Student: The target is a YgjP-like metallopeptidase domain-containing protein from Bacillota, possibly just one domain of it: MFGNLDTVPELLKNYQYKTGEKHKFLGDYYRLLVSESPTTGVMINNNSMVLNVQDTQSIQHKEFVLDMWYREQAREVFVEAMATAIVKAAPYQVSFPDLKIYRLDNRWGSCSPKSQKVILNLELIKTPKECIEYIALHEMLHFRFPNHNLSFYGALSTLMSDWKEREDMLNRKYRLT

The starting design is a 65-residue minibinder: MSLSKFLKKFSKKKLIYLYKLAMKAYKRKIKKKKEKNDDDDDDDEAMAIAIQMIKTVARVLKEMQ

Where do they meet?

Tutor: The site includes a target helical stretch from R75 to A90, a loop carrying V94 and F96, and strand residues such as D98, K100 and Q116. It offers a nonpolar patch with charged residues around it. Every structure here, and every gain, loss or tie, is a computational estimate and not a measurement.

Student: What does the binder edit F6H do to binding strength?

Tutor: Predicted binding falls sharply. F6, in the binder's first helix, rests against the target's E80. With the smaller, more polar histidine, the complex has no reliable placement, so there are no new contacts to explain the loss.

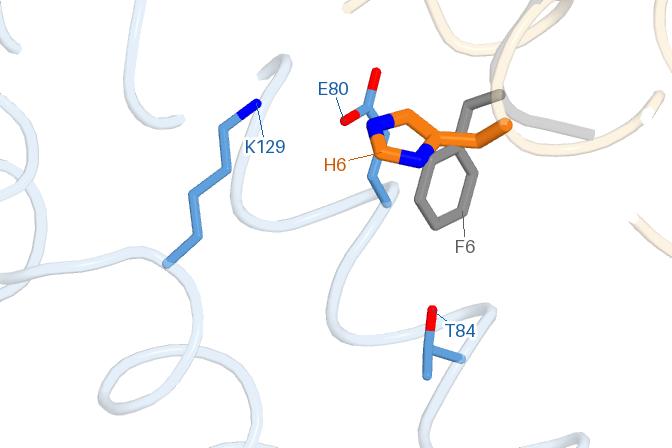
F6H laid onto the earlier pose near target E80, T84 and K129, with the old side chain gray, the new one orange and target residues blue. Each close-up shows one of several predicted models, with close polar atoms joined by dashes; the discussion ignores those that don't recur across predictions.

Student: Would you keep E45R or drop it?

Tutor: Drop it; predicted binding suffers badly. E45, in the binder's third helix, forms a salt bridge with the target's R75, and the variant has no dependable pose. Putting one positive charge opposite another plausibly turns attraction into repulsion.

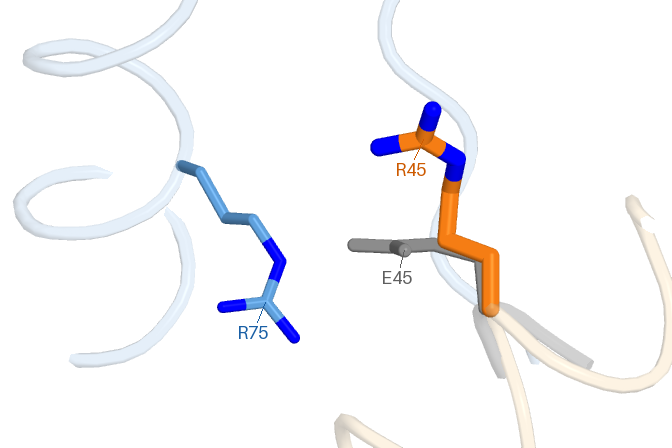
E45R laid onto the earlier pose beside target R75.

Student: Does F10T help or hurt?

Tutor: It is predicted to hurt a great deal. F10, in the loop after the binder's first helix, covers the target's A83 and V87. Threonine leaves the docking uncertain, probably because a small, partly polar side chain cannot cover that greasy surface.

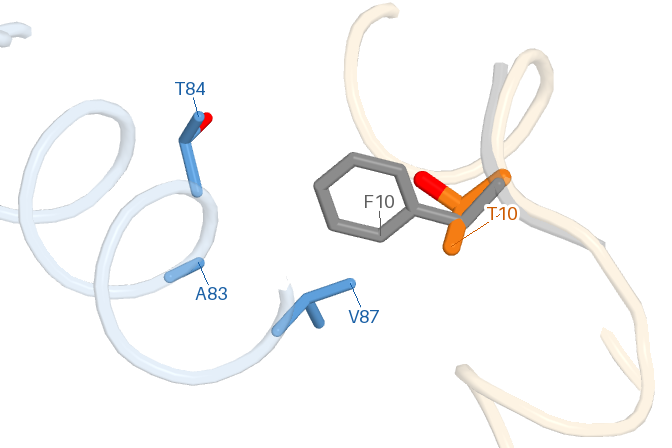
F10T laid onto the earlier pose near target A83, T84 and V87.

Student: A colleague thinks E45Q binds more poorly than the starting design. Is that true?

Tutor: Yes, much more poorly in the prediction, again without a trustworthy pose. Glutamine keeps roughly glutamate's shape but cannot form the salt bridge to the target's R75. Since a neutral residue also fails, repulsion need not be the whole story for arginine: the negative charge itself seems to matter.

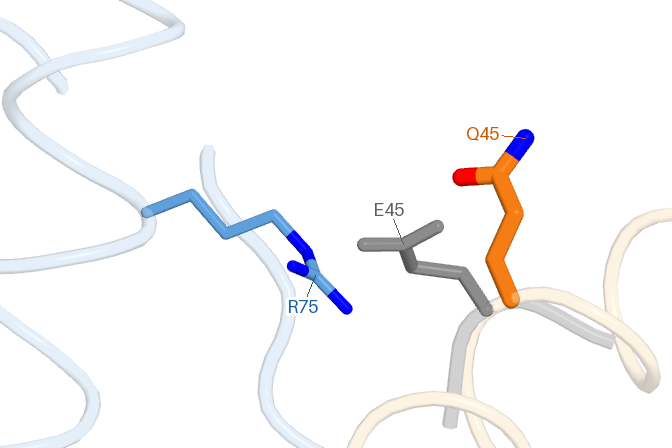
E45Q laid onto the earlier pose beside target R75.

Student: Does F10A impair binding?

Tutor: Yes, severely, by the computed result, and no convincing arrangement emerges. Alanine is nonpolar but leaves only a methyl group where the ring meets the target's A83 and V87. Together with threonine, it suggests that this position needs bulk.

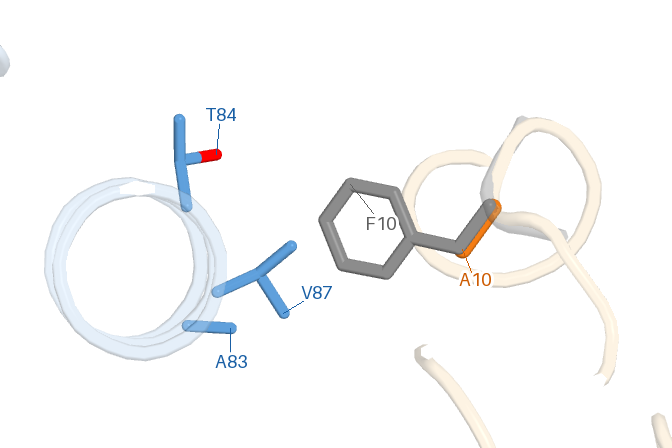
F10A laid onto the earlier pose near target A83, T84 and V87.

Student: What is the impact of K14Q?

Tutor: Predicted binding strength increases. K14, in the binder's second helix, lies against the target's V87, and glutamine does the same, so the contacts don't explain the gain. Perhaps an uncharged, flexible side chain sits more comfortably beside valine. K14Q is carried forward in the best design so far.

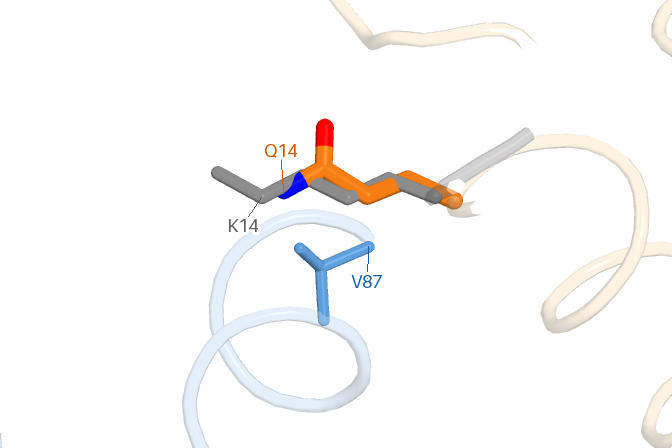
K14Q beside target V87.

Student: From there, should we keep Q14I?

Tutor: Drop it; the expected loss is large. The contact between Q14 and the target's V87 gives way to a complex with no clear orientation. Isoleucine might seem a natural partner for valine, but its branching near the backbone may fit worse than the slender chains of lysine and glutamine.

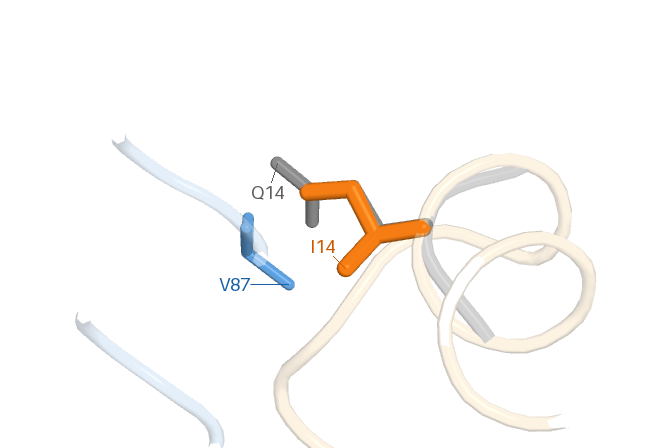
Q14I laid onto the earlier pose beside target V87.

Student: Is A46V a help or a hindrance?

Tutor: A hindrance, as modelled. A46, in the binder's third helix, sits against the target's D98. Valine keeps that contact and reaches K100 too, while the binder's M1 gains a backbone hydrogen bond to the target's E76. However, the binder's I49 loses touch with the target's V79. The added bulk may nudge this helix away from a more valuable nonpolar contact.

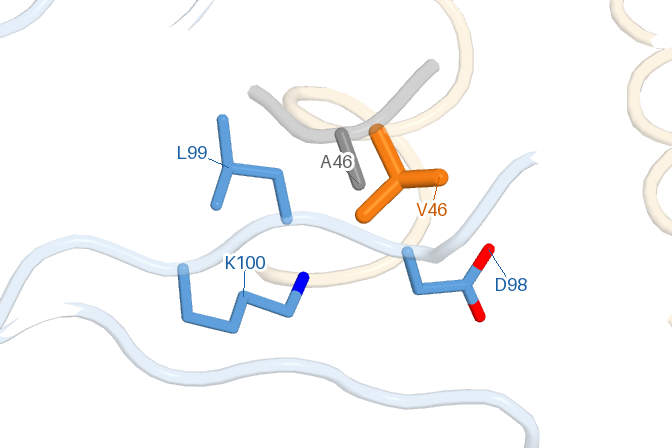
A46V near target D98, L99 and K100.

Student: My colleague expects L21F to bind more weakly than the best design so far. Your opinion?

Tutor: The prediction agrees, by a wide margin. L21, in the binder's second helix, only grazes the target's I86, V94, S95 and F96. Phenylalanine brushes just V94 and F96, although the binder's R28 gains a hydrogen bond to the F96 backbone. Such light contacts hardly explain so large a loss; the rigid ring may fit poorly here.

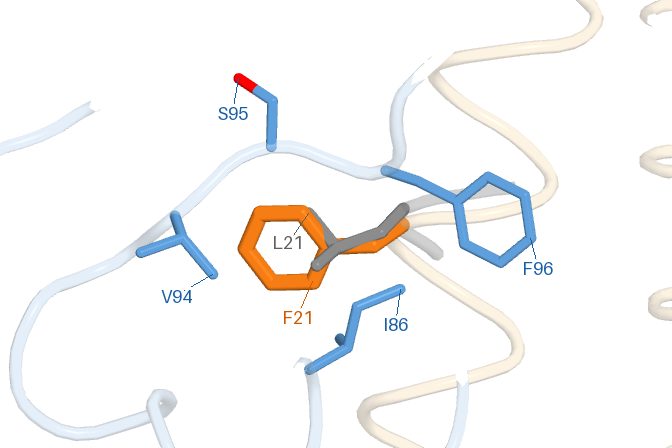
L21F near target I86, V94, S95 and F96.

Student: Is binding impaired by F6E?

Tutor: Yes, predicted binding weakens. Where F6 touches the target's E80, glutamate instead meets V87 and K88, forming a salt bridge with K88 as the pose shifts. The binder's L3 picks up the target's A83 and V87, plus a backbone hydrogen bond to E80. Meanwhile, binder F10 loses target A83, Q14 loses V87, and Y17 loses I86. The new charge pair apparently does not repay the disrupted packing.

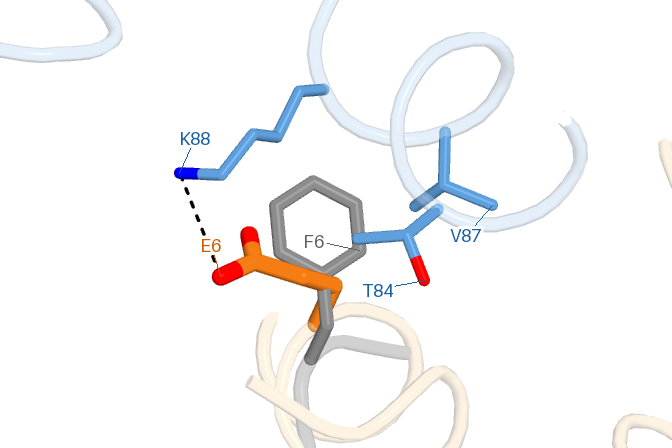
F6E near target T84, V87 and K88, with the old binder laid onto the new pose.

Student: How does L18R affect binding strength?

Tutor: It drops steeply in the computation. L18, in the binder's second helix, nestles against the target's A83, I86 and V87, and with arginine the binder has no credible placement. Burying a charge against those nonpolar residues is likely to be costly.

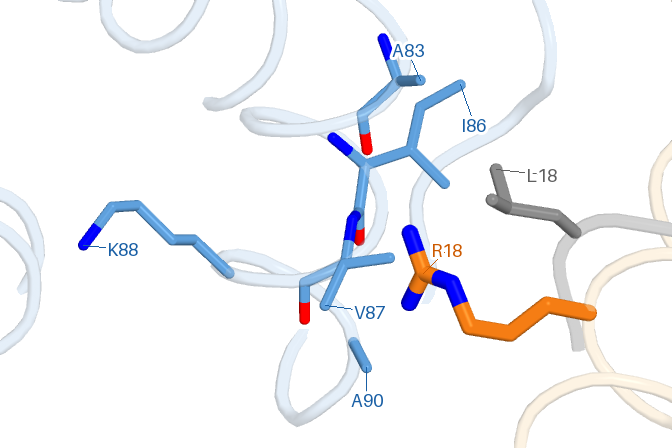
L18R laid onto the earlier pose near target A83, I86, V87, K88 and A90.

Student: Would you keep or drop A25Y?

Tutor: Either way; predicted binding hardly shifts. A25, in the binder's second helix, touches the target's F96, and tyrosine extends to D98 as well. The binder's A50 gains contact with F96 while I49 loses it, which looks like an even trade. A25 stays.

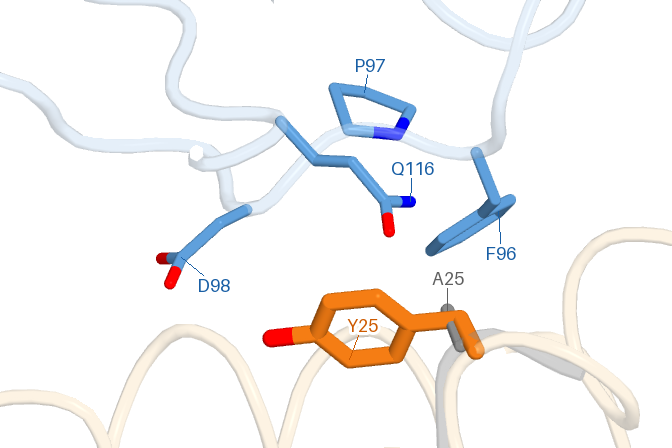
A25Y near target F96, P97, D98 and Q116.

Student: Does F6H help or hurt on the best design so far?

Tutor: It helps, according to the prediction. Histidine keeps the ring's contact with the target's E80 and adds hydrogen bonds to the E80 backbone and to T84, which phenylalanine's side chain cannot make. The binder's L3 also settles against E80.

The same edit fares far worse in the first step, and the only sequence difference is K14Q. A polar ring seems to suit this spot in the Q14 background, though the contacts don't reveal why that background matters. F6H is carried forward.

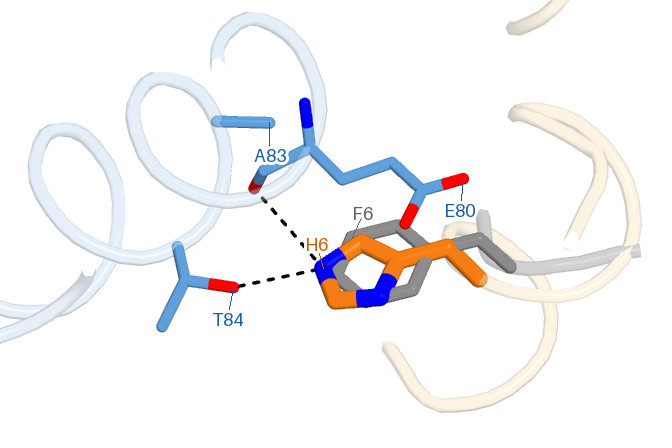
F6H near target E80, A83 and T84.

Student: Is my colleague right that K29Q binds more poorly than the best design so far?

Tutor: No, predicted binding is comparable. K29, in the binder's second helix, lies against the target's D98 and forms a salt bridge with it; glutamine makes a hydrogen bond instead. The binder's K32 takes over the salt bridge, R28 hydrogen-bonds to the target's F96 backbone, and binder D42 meets target Y102. These contacts may make up the difference. K29 stays.

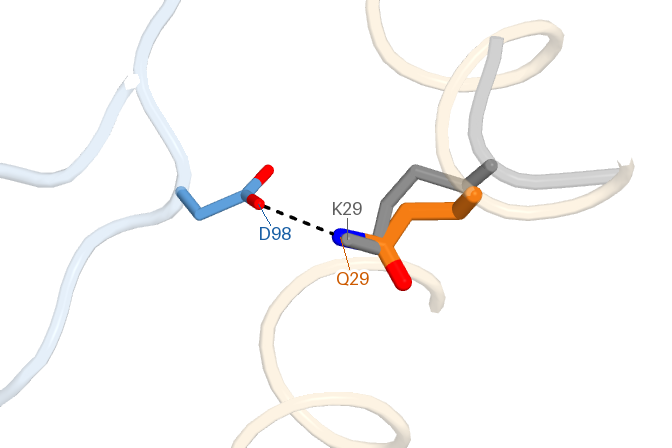
K29Q beside target D98.

Student: Does R28I impair binding?

Tutor: Yes, the modelled loss is large. R28, in the binder's second helix, leans on the target's Q116 and hydrogen-bonds to it, whereas isoleucine makes no lasting contact with the target. Binder I49 also loses target L99, and binder Q52 loses its hydrogen bond to target R75. Arginine's reach and polar tip may help hold the wider interface in place.

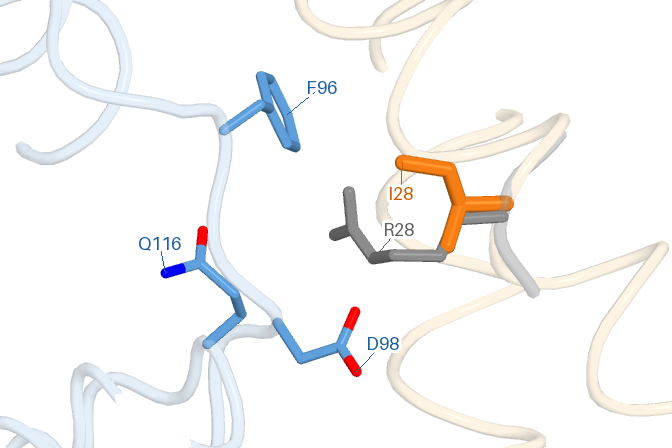
R28I near target F96, D98 and Q116.

Student: Which design is best overall?

Tutor: The one carrying F6H/K14Q, which is predicted to bind far better than the start and has a confidently modelled interface: MSLSKHLKKFSKKQLIYLYKLAMKAYKRKIKKKKEKNDDDDDDDEAMAIAIQMIKTVARVLKEMQ

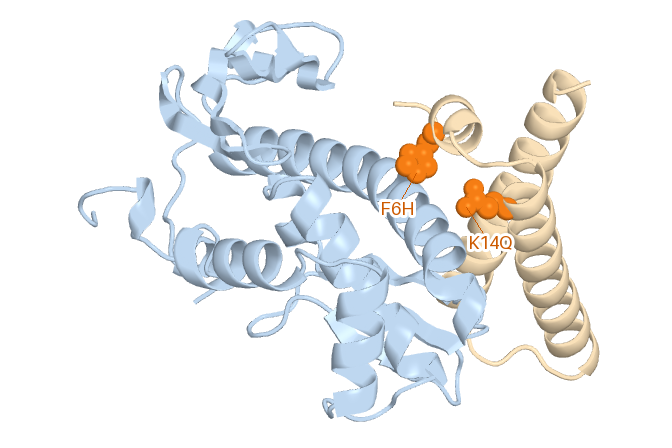
The final complex, with the target pale blue, the binder pale orange and the side chains that differ from the start as orange spheres.

Student: So what does this target want from a binder?

Tutor: The predictions favor nonpolar cover for the target's A83, I86, V87 and F96, supplied by a bulky F10 and by L18. Binder Y17, A22, I49 and M53 also contribute nonpolar contacts, though no edit tests them. Around that core, they favor a negative charge at binder position 45 facing target R75, and a long hydrogen-bond donor at 28 reaching target Q116. Glutamine is preferred at 14 and, with it present, histidine at 6 beside target E80 and T84. There is more latitude at binder positions 25, which tolerates tyrosine, and 29, which tolerates glutamine.

They argue against shrinking F10, putting arginine at 18 or glutamate at 6, removing the negative charge at 45, placing isoleucine at 14 or 28, and adding bulk at 21 or 46. An extra contact is no bargain, in these predictions, when it displaces the packing already there.